# Substitutions in a minibinder against a MarR family regulator

The starting design is a helical minibinder of 94 residues that lays its first two helices against a MarR family winged helix-turn-helix transcriptional regulator from Raoultibacter. All structures and binding outcomes here are computed, not measured.

Target sequence: MQYVPTDSTQRQLLRSLSYFSVRLKYVERKSFFGLSGRQVLLLASLCSFDEPPSLGELSEANGASHQNIKQILLKLEKAGYVTIRPDEHDNRALLVEPTDMGRNLAVLYNEKIDEVINHLFENISEKDAATCVAVVEKLREGLKELL

Starting design: MSELERRDVEKLIRAASAYISQLEEIEREGETARSAETLRHLAELFLDIVRAVYRRHRASGGEVGRIAEEFLRNGDVGDVEDARRFRSRLRRLL

Computed backbone of the complex, before any changes:
Amino acid sequence: MQYVPTDSTQRQLLRSLSYFSVRLKYVERKSFFGLSGRQVLLLASLCSFDEPPSLGELSEANGASHQNIKQILLKLEKAGYVTIRPDEHDNRALLVEPTDMGRNLAVLYNEKIDEVINHLFENISEKDAATCVAVVEKLREGLKELL
Amino acid sequence: MSELERRDVEKLIRAASAYISQLEEIEREGETARSAETLRHLAELFLDIVRAVYRRHRASGGEVGRIAEEFLRNGDVGDVEDARRFRSRLRRLL
């Protein structure tokens, strides 16, 4: 058997998050019928806004760079799921709206995401899930400081 | 009705409503190659959701499971009236 020094909880967590992320992408490919998980999540995020968000607001909400978000949005726009237009009050900003087709798609994907989530969290309490959210948010803030 | 049944009834109503909305848009606007591809994806997602709810309720014999089973067995997913009847039956459970 392989000799391994005692591992810290911190190192175990980071490895587990990395492994989970890779495996989740595989499940997304099987579940989301021709869109990537990132495209689906961004479209769902967009549809949760009460008013059309800016590119910057979407970037912050999704934890991704402006360039990355814009590339995904351009693919969604080409597919007919979103429109991108200049902000009338700030011509340096872009506003994003879902189309009716994009909204219908987001609703069905959200219901499918719920099925995946229900399966994954079947034996996980809300308290433990909330603790994990808080921890991951702190880790995410710490990563921003290293960039 | 149990909390699980209520949630699944509401889930199916939301899914059916989005699918019906897309069918209605195509009837109004006419079909394009893009909208036809999107509709096919929406149909696959919708049926996948209906099947998941059916499987969850199959053993209990609950009404939501029977409605899902009837739609899967006898419904035409491409017919907006079949989707509307499915949604209507679900709404009556609430």

On binder helix 2, H41, L42 and L45 cover a largely nonpolar patch formed by the target's F33, L105, L108 and Y109. Alongside, S21 and Q22 of helix 1 hydrogen-bond to target N104. At one end of the site, binder R34 and T38 reach the target's K78 and Y81. At the other, binder K11, R14 and R56 form salt bridges within an acidic cluster of target E111, D114 and E115.

## Trial 1: L45→P

What is the expected effect of L45→P on binding?

It is expected to diminish binding greatly. L45 rests against target F33, L108, Y109 and K112, whereas the proline variant cannot be placed reliably on the target. Proline lacks a backbone amide hydrogen, so it probably distorts helix 2 as well as removing leucine's nonpolar surface. The starting design remains the working design.

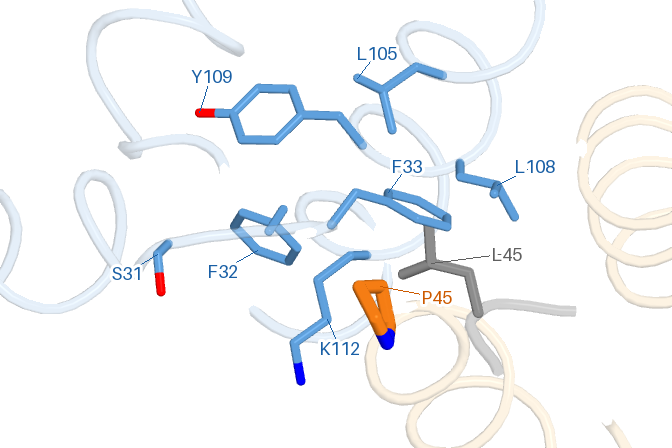
L45→P, with the old side chain gray, the new one orange, and target residues including F33, L108, Y109 and K112 blue. Only one of the repeated predictions is pictured each time, with dashes for its possible hydrogen bonds; the text goes by what most predictions agree on, which may be fewer bonds.

## Trial 2: L42→P and I49→L

What's the binding outcome of L42→P with I49→L?

A predicted reduction, so neither is kept. On helix 2, L42 touches target N104, L105 and L108, and I49 touches E111. With both replaced, no dependable bound arrangement emerges. Proline inside the helix is the likelier culprit, but the trial does not separate the two.

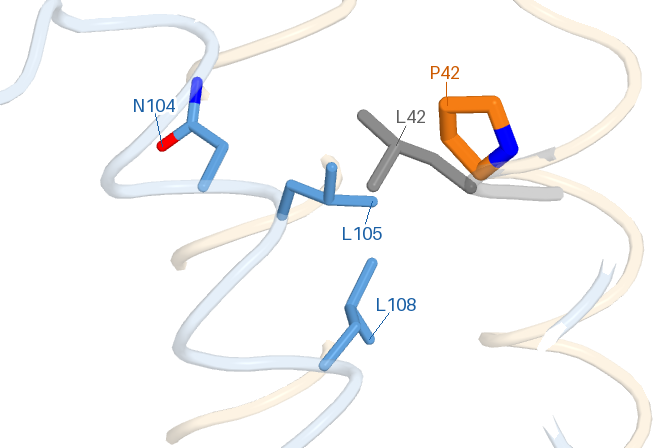
L42→P, overlaid on the earlier design's pose, beside target N104, L105 and L108.

## Trial 3: E37→R

Does E37→R sacrifice binding strength?

No, predicted strength improves, and R37 enters the working design. Neither side chain at this helix 2 position makes lasting contact with the target, so the contacts do not explain the gain.

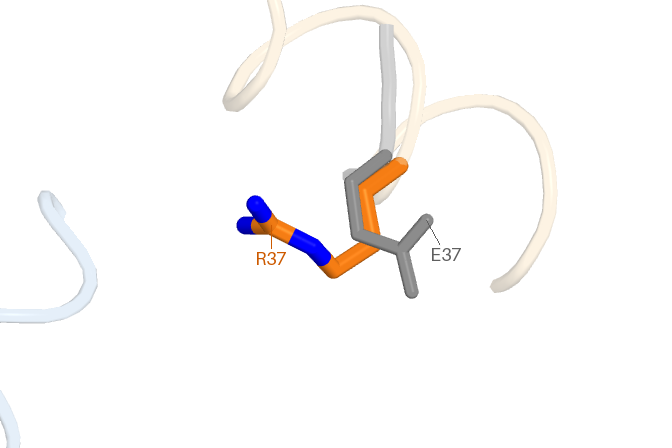
E37→R, with no target residue near enough to draw.

## Trial 4: S21→N

What is the verdict on S21→N?

Neutral, by prediction. Serine on helix 1 hydrogen-bonds to target N104, while asparagine only grazes it, suggesting that this bond contributes little. S21 stays.

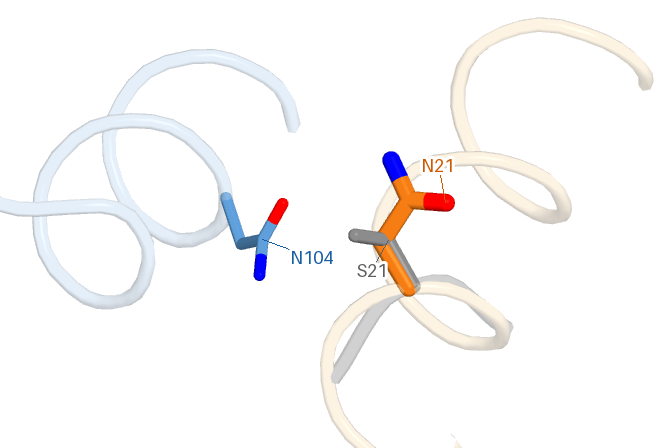
S21→N beside target N104.

## Trial 5: E25→L and E44→S

Do E25→L and E44→S strengthen the binder's hold on the target?

Yes, modelled binding strengthens, and both are carried forward. On helix 1, E25 puts a negative charge near target D100, whereas leucine settles against that residue. On helix 2, E44 leans on target F33, a contact serine does not maintain here. Relief of charge repulsion is a plausible reason for the gain, though neither substitution is tested alone.

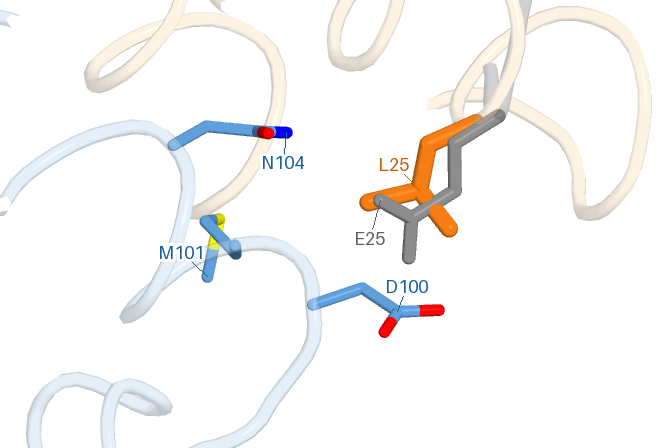
E25→L with target D100, M101 and N104.

## Trial 6: K11→R

If you tried K11→R, what outcome for binding would you anticipate?

A decline is predicted, so K11 stays. From helix 1, lysine forms salt bridges with target E111, D114 and E115 and hydrogen-bonds to the backbone of E111. Arginine engages only E111 and loses the backbone bond. The charge is unchanged, but its broad, flat tip apparently fits this cluster less well than lysine's compact one.

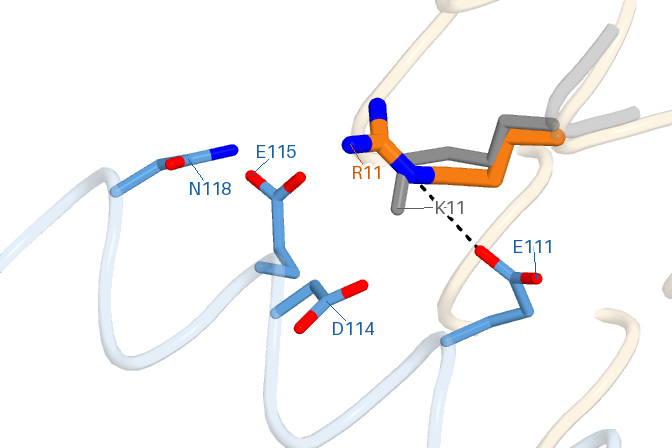
K11→R with target E111, D114, E115 and N118.

## Trial 7: L42→W

What effect is L42→W expected to have?

It is expected to diminish binding and is not kept. Tryptophan retains leucine's contacts with target N104, L105 and L108 and adds M101. However, binder S21 and Q22 lose their hydrogen bonds to N104, and binder T38 loses its bond to target Y81. The bulky ring may push these polar partners apart, outweighing the extra packing.

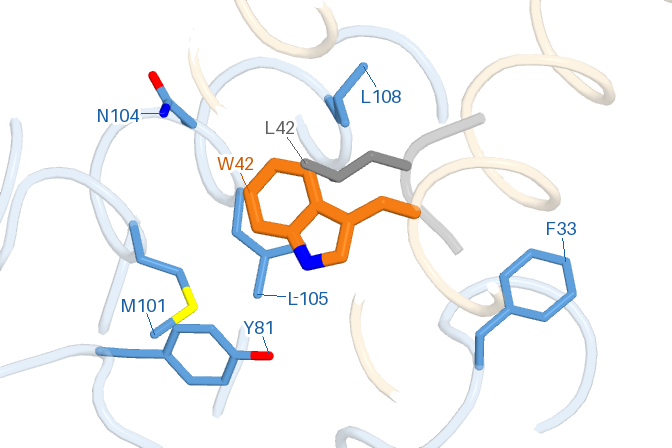
L42→W among target residues including Y81, M101, N104, L105 and L108.

## Trial 8: S21→N

What's the outcome of S21→N now that L25 and S44 are present?

No meaningful shift in predicted binding. The hydrogen bond to target N104 again gives way to a glancing touch, while binder A18 gains contact with N104. The working design keeps serine.

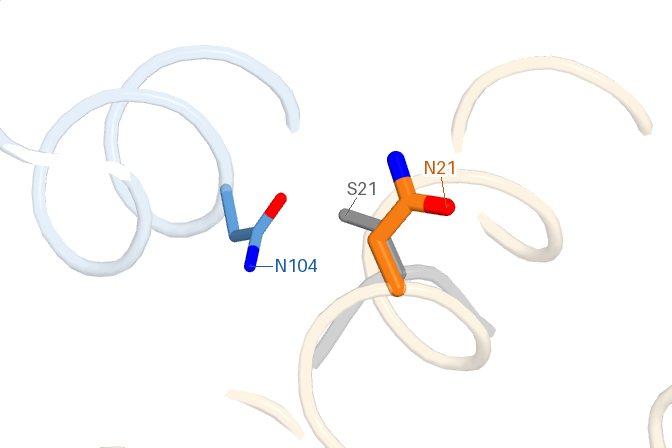
S21→N next to target N104.

## Trial 9: R28→H

Does R28→H cost any binding strength?

No, computed strength is preserved. R28 on helix 1 only brushes target D100, and histidine has no persistent contact, so there seems little to lose. R28 stays.

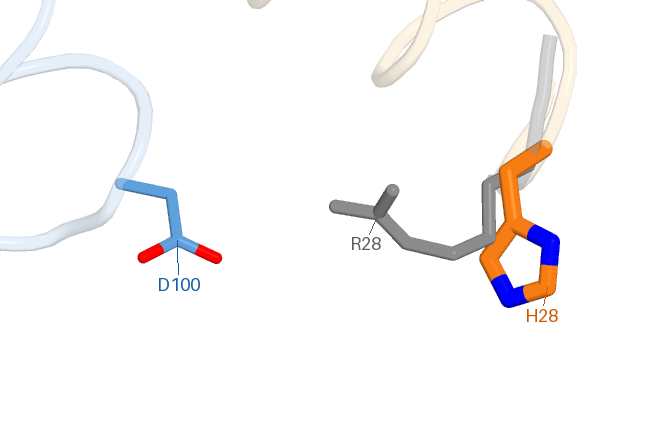
R28→H near target D100.

## Trial 10: R34→T and I49→V

What is the verdict on R34→T with I49→V?

Detrimental to predicted binding, and both helix 2 substitutions are dropped. R34 hydrogen-bonds to the backbone of target K78 and lies against G80, while the shorter threonine meets M101 instead. Valine preserves I49's contact with target E111, and elsewhere binder L25 loses touch with D100. Losing arginine's reach may be the cause, but valine could share the blame.

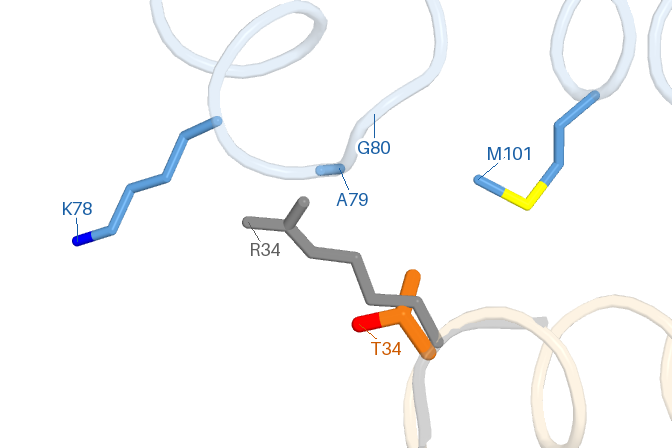
R34→T with target K78, A79, G80 and M101.

## Trial 11: H41→L

Does H41→L strengthen how the binder holds on?

Yes, it strengthens predicted binding, and L41 joins the working design. Histidine on helix 2 touches target F33 and hydrogen-bonds to its backbone. Leucine gives up the bond but keeps F33 and also reaches L105 and Y109. Covering this nonpolar patch appears to be worth more than the polar link.

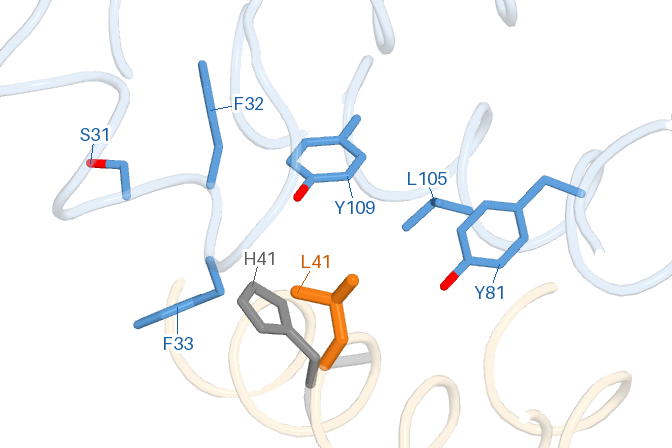
H41→L among target residues including F33, L105 and Y109.

## Trial 12: L42→M

What would you anticipate from L42→M?

An improvement in modelled binding, and M42 is carried forward. Methionine meets the same target residues as leucine: N104, L105 and L108. Elsewhere, binder L25 gains target M101 and binder I49 gains K112, while S21 loses its bond to N104 and A52 eases away from E115. A flexible, unbranched chain may let the helices settle in a way that rigid tryptophan does not.

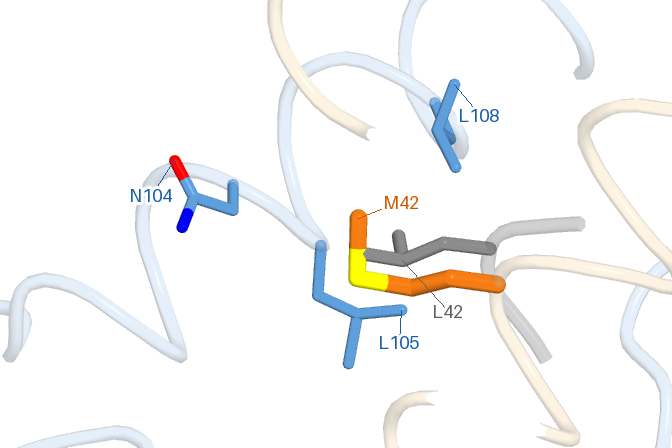
L42→M with target N104, L105 and L108.

## Trial 13: R92→A

What is the expected effect of R92→A?

It is expected to have essentially none. Position 92 lies on helix 4, where neither arginine nor alanine steadily engages the target. R92 stays.

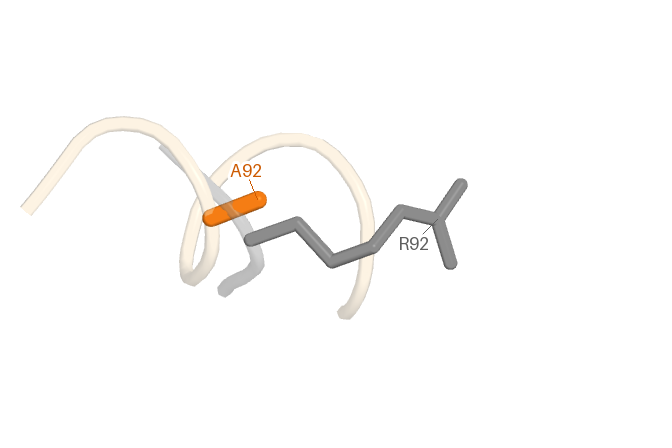
R92→A, with no target residue close enough to show.

## Trial 14: T38→A

What's the binding outcome of T38→A?

No meaningful shift is predicted, and T38 stays. Alanine on helix 2 cannot make threonine's hydrogen bond to target Y81, yet it still sits against Y81 and M101, and binder M42 gains contact with M101. The bond looks dispensable while that packing holds.

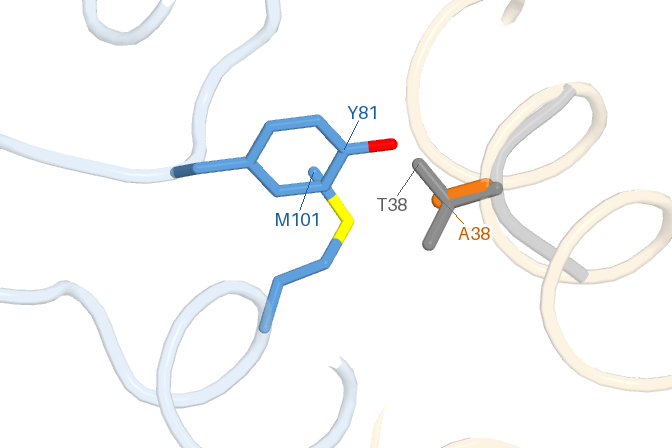
T38→A with target Y81 and M101.

## Trial 15: S21→N

With L41 and M42 in place, does S21→N sacrifice binding strength?

No, predicted strength holds. Serine now only skims target N104, and asparagine does the same, which fits a minor role for this position. S21 is retained.

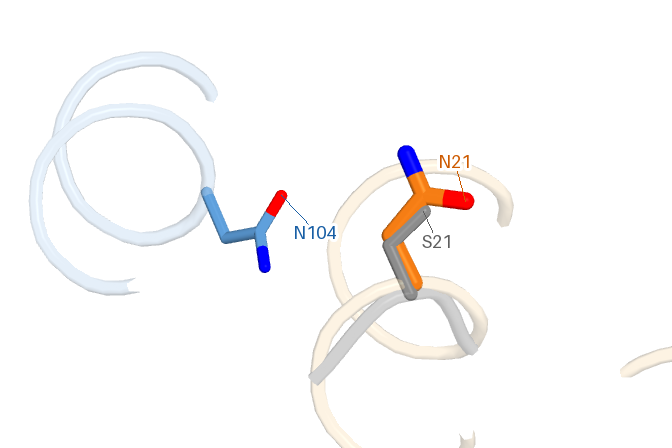
S21→N alongside target N104.

## Trial 16: Q22→R

What is the verdict on Q22→R?

Strongly detrimental to predicted binding, so Q22 stays. Glutamine on helix 1 nestles against target M101 and N104 and hydrogen-bonds to N104; arginine keeps only M101. Binder L25 also loses M101, and binder S44 and L45 lose target F33. The longer, charged side chain probably unseats the middle of the interface, and gains elsewhere, such as a salt bridge from K11 to target D114, do not compensate.

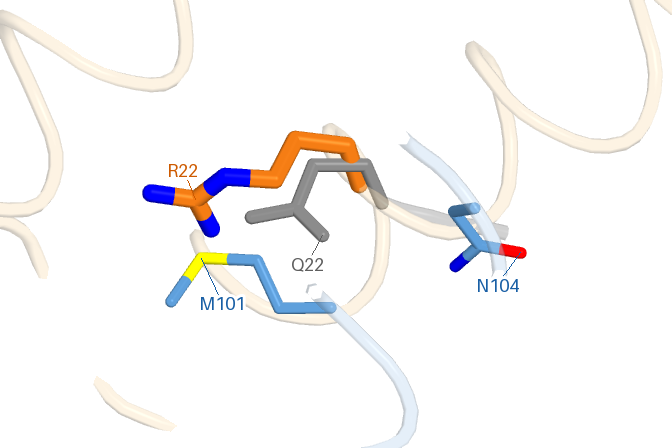
Q22→R with target M101 and N104.

## Trial 17: F46→L and A52→M

Do F46→L and A52→M tighten the binder's hold?

No, computed binding stays roughly where it was, and neither helix 2 substitution is kept. Leucine, like phenylalanine, scarcely reaches target L108. Methionine makes fuller contact with target E115 than alanine does, while binder A18 loses L108. These changes may be minor or may cancel.

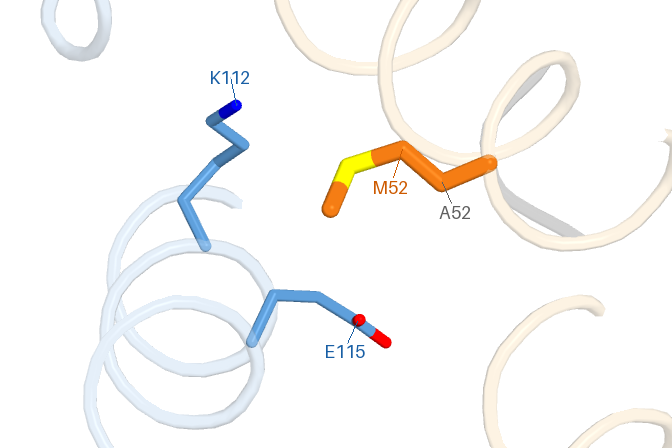
A52→M with target K112 and E115.

## Trial 18: A52→V

If you tried A52→V, what would you anticipate?

Essentially no change in predicted binding. Alanine and valine both make only marginal contact with target E115, so the extra nonpolar bulk seems to find no use at this charged edge. A52 stays.

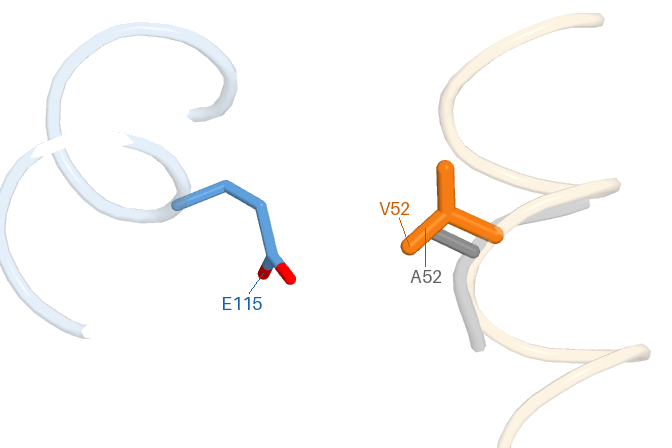
A52→V near target E115.

## The final design and what the target wants

The best design overall is the working design from trial 12, carrying E25→L, E37→R, H41→L, L42→M and E44→S. It is predicted to bind far better than the starting design.

Final design: MSELERRDVEKLIRAASAYISQLELIEREGETARSARTLRLMASLFLDIVRAVYRRHRASGGEVGRIAEEFLRNGDVGDVEDARRFRSRLRRLL

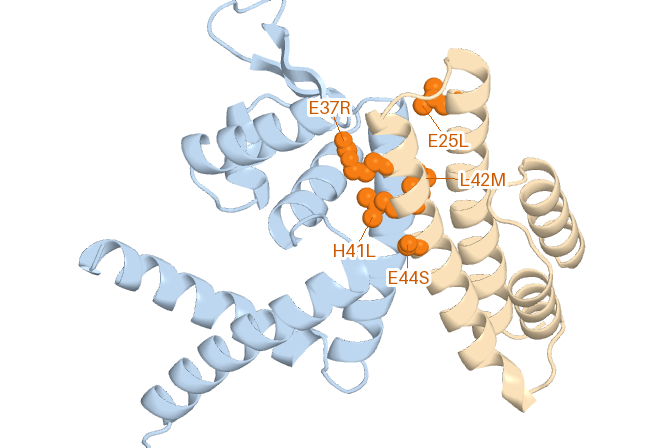
The whole final complex, with the target pale blue, the binder pale orange and the side chains that differ from the start as orange spheres.

The predictions favor an unbroken helix 2 that presents medium-sized nonpolar side chains to the target's F33, L105, L108 and Y109: leucine at binder positions 41 and 45 and methionine at 42, with I49 alongside. They disfavor proline in this stretch and a large ring at 42.

Around that core, they favor polar residues of the right size and shape. Glutamine at binder position 22 hydrogen-bonds to target N104, and lysine at 11 bridges E111 and E115; arginine is a poorer choice at both. Binder R14, D48 and R56 supply further salt bridges, though their importance is untested. Paired substitutions suggest, less firmly, keeping R34 within reach of the target's K78 backbone and placing leucine instead of an acid at 25, opposite target D100.

The predictions also prefer arginine to glutamate at binder position 37, without a contact to explain it. The substitutions tried at 21, 28, 38, 46, 52 and 92 make little predicted difference, even where they remove a hydrogen bond.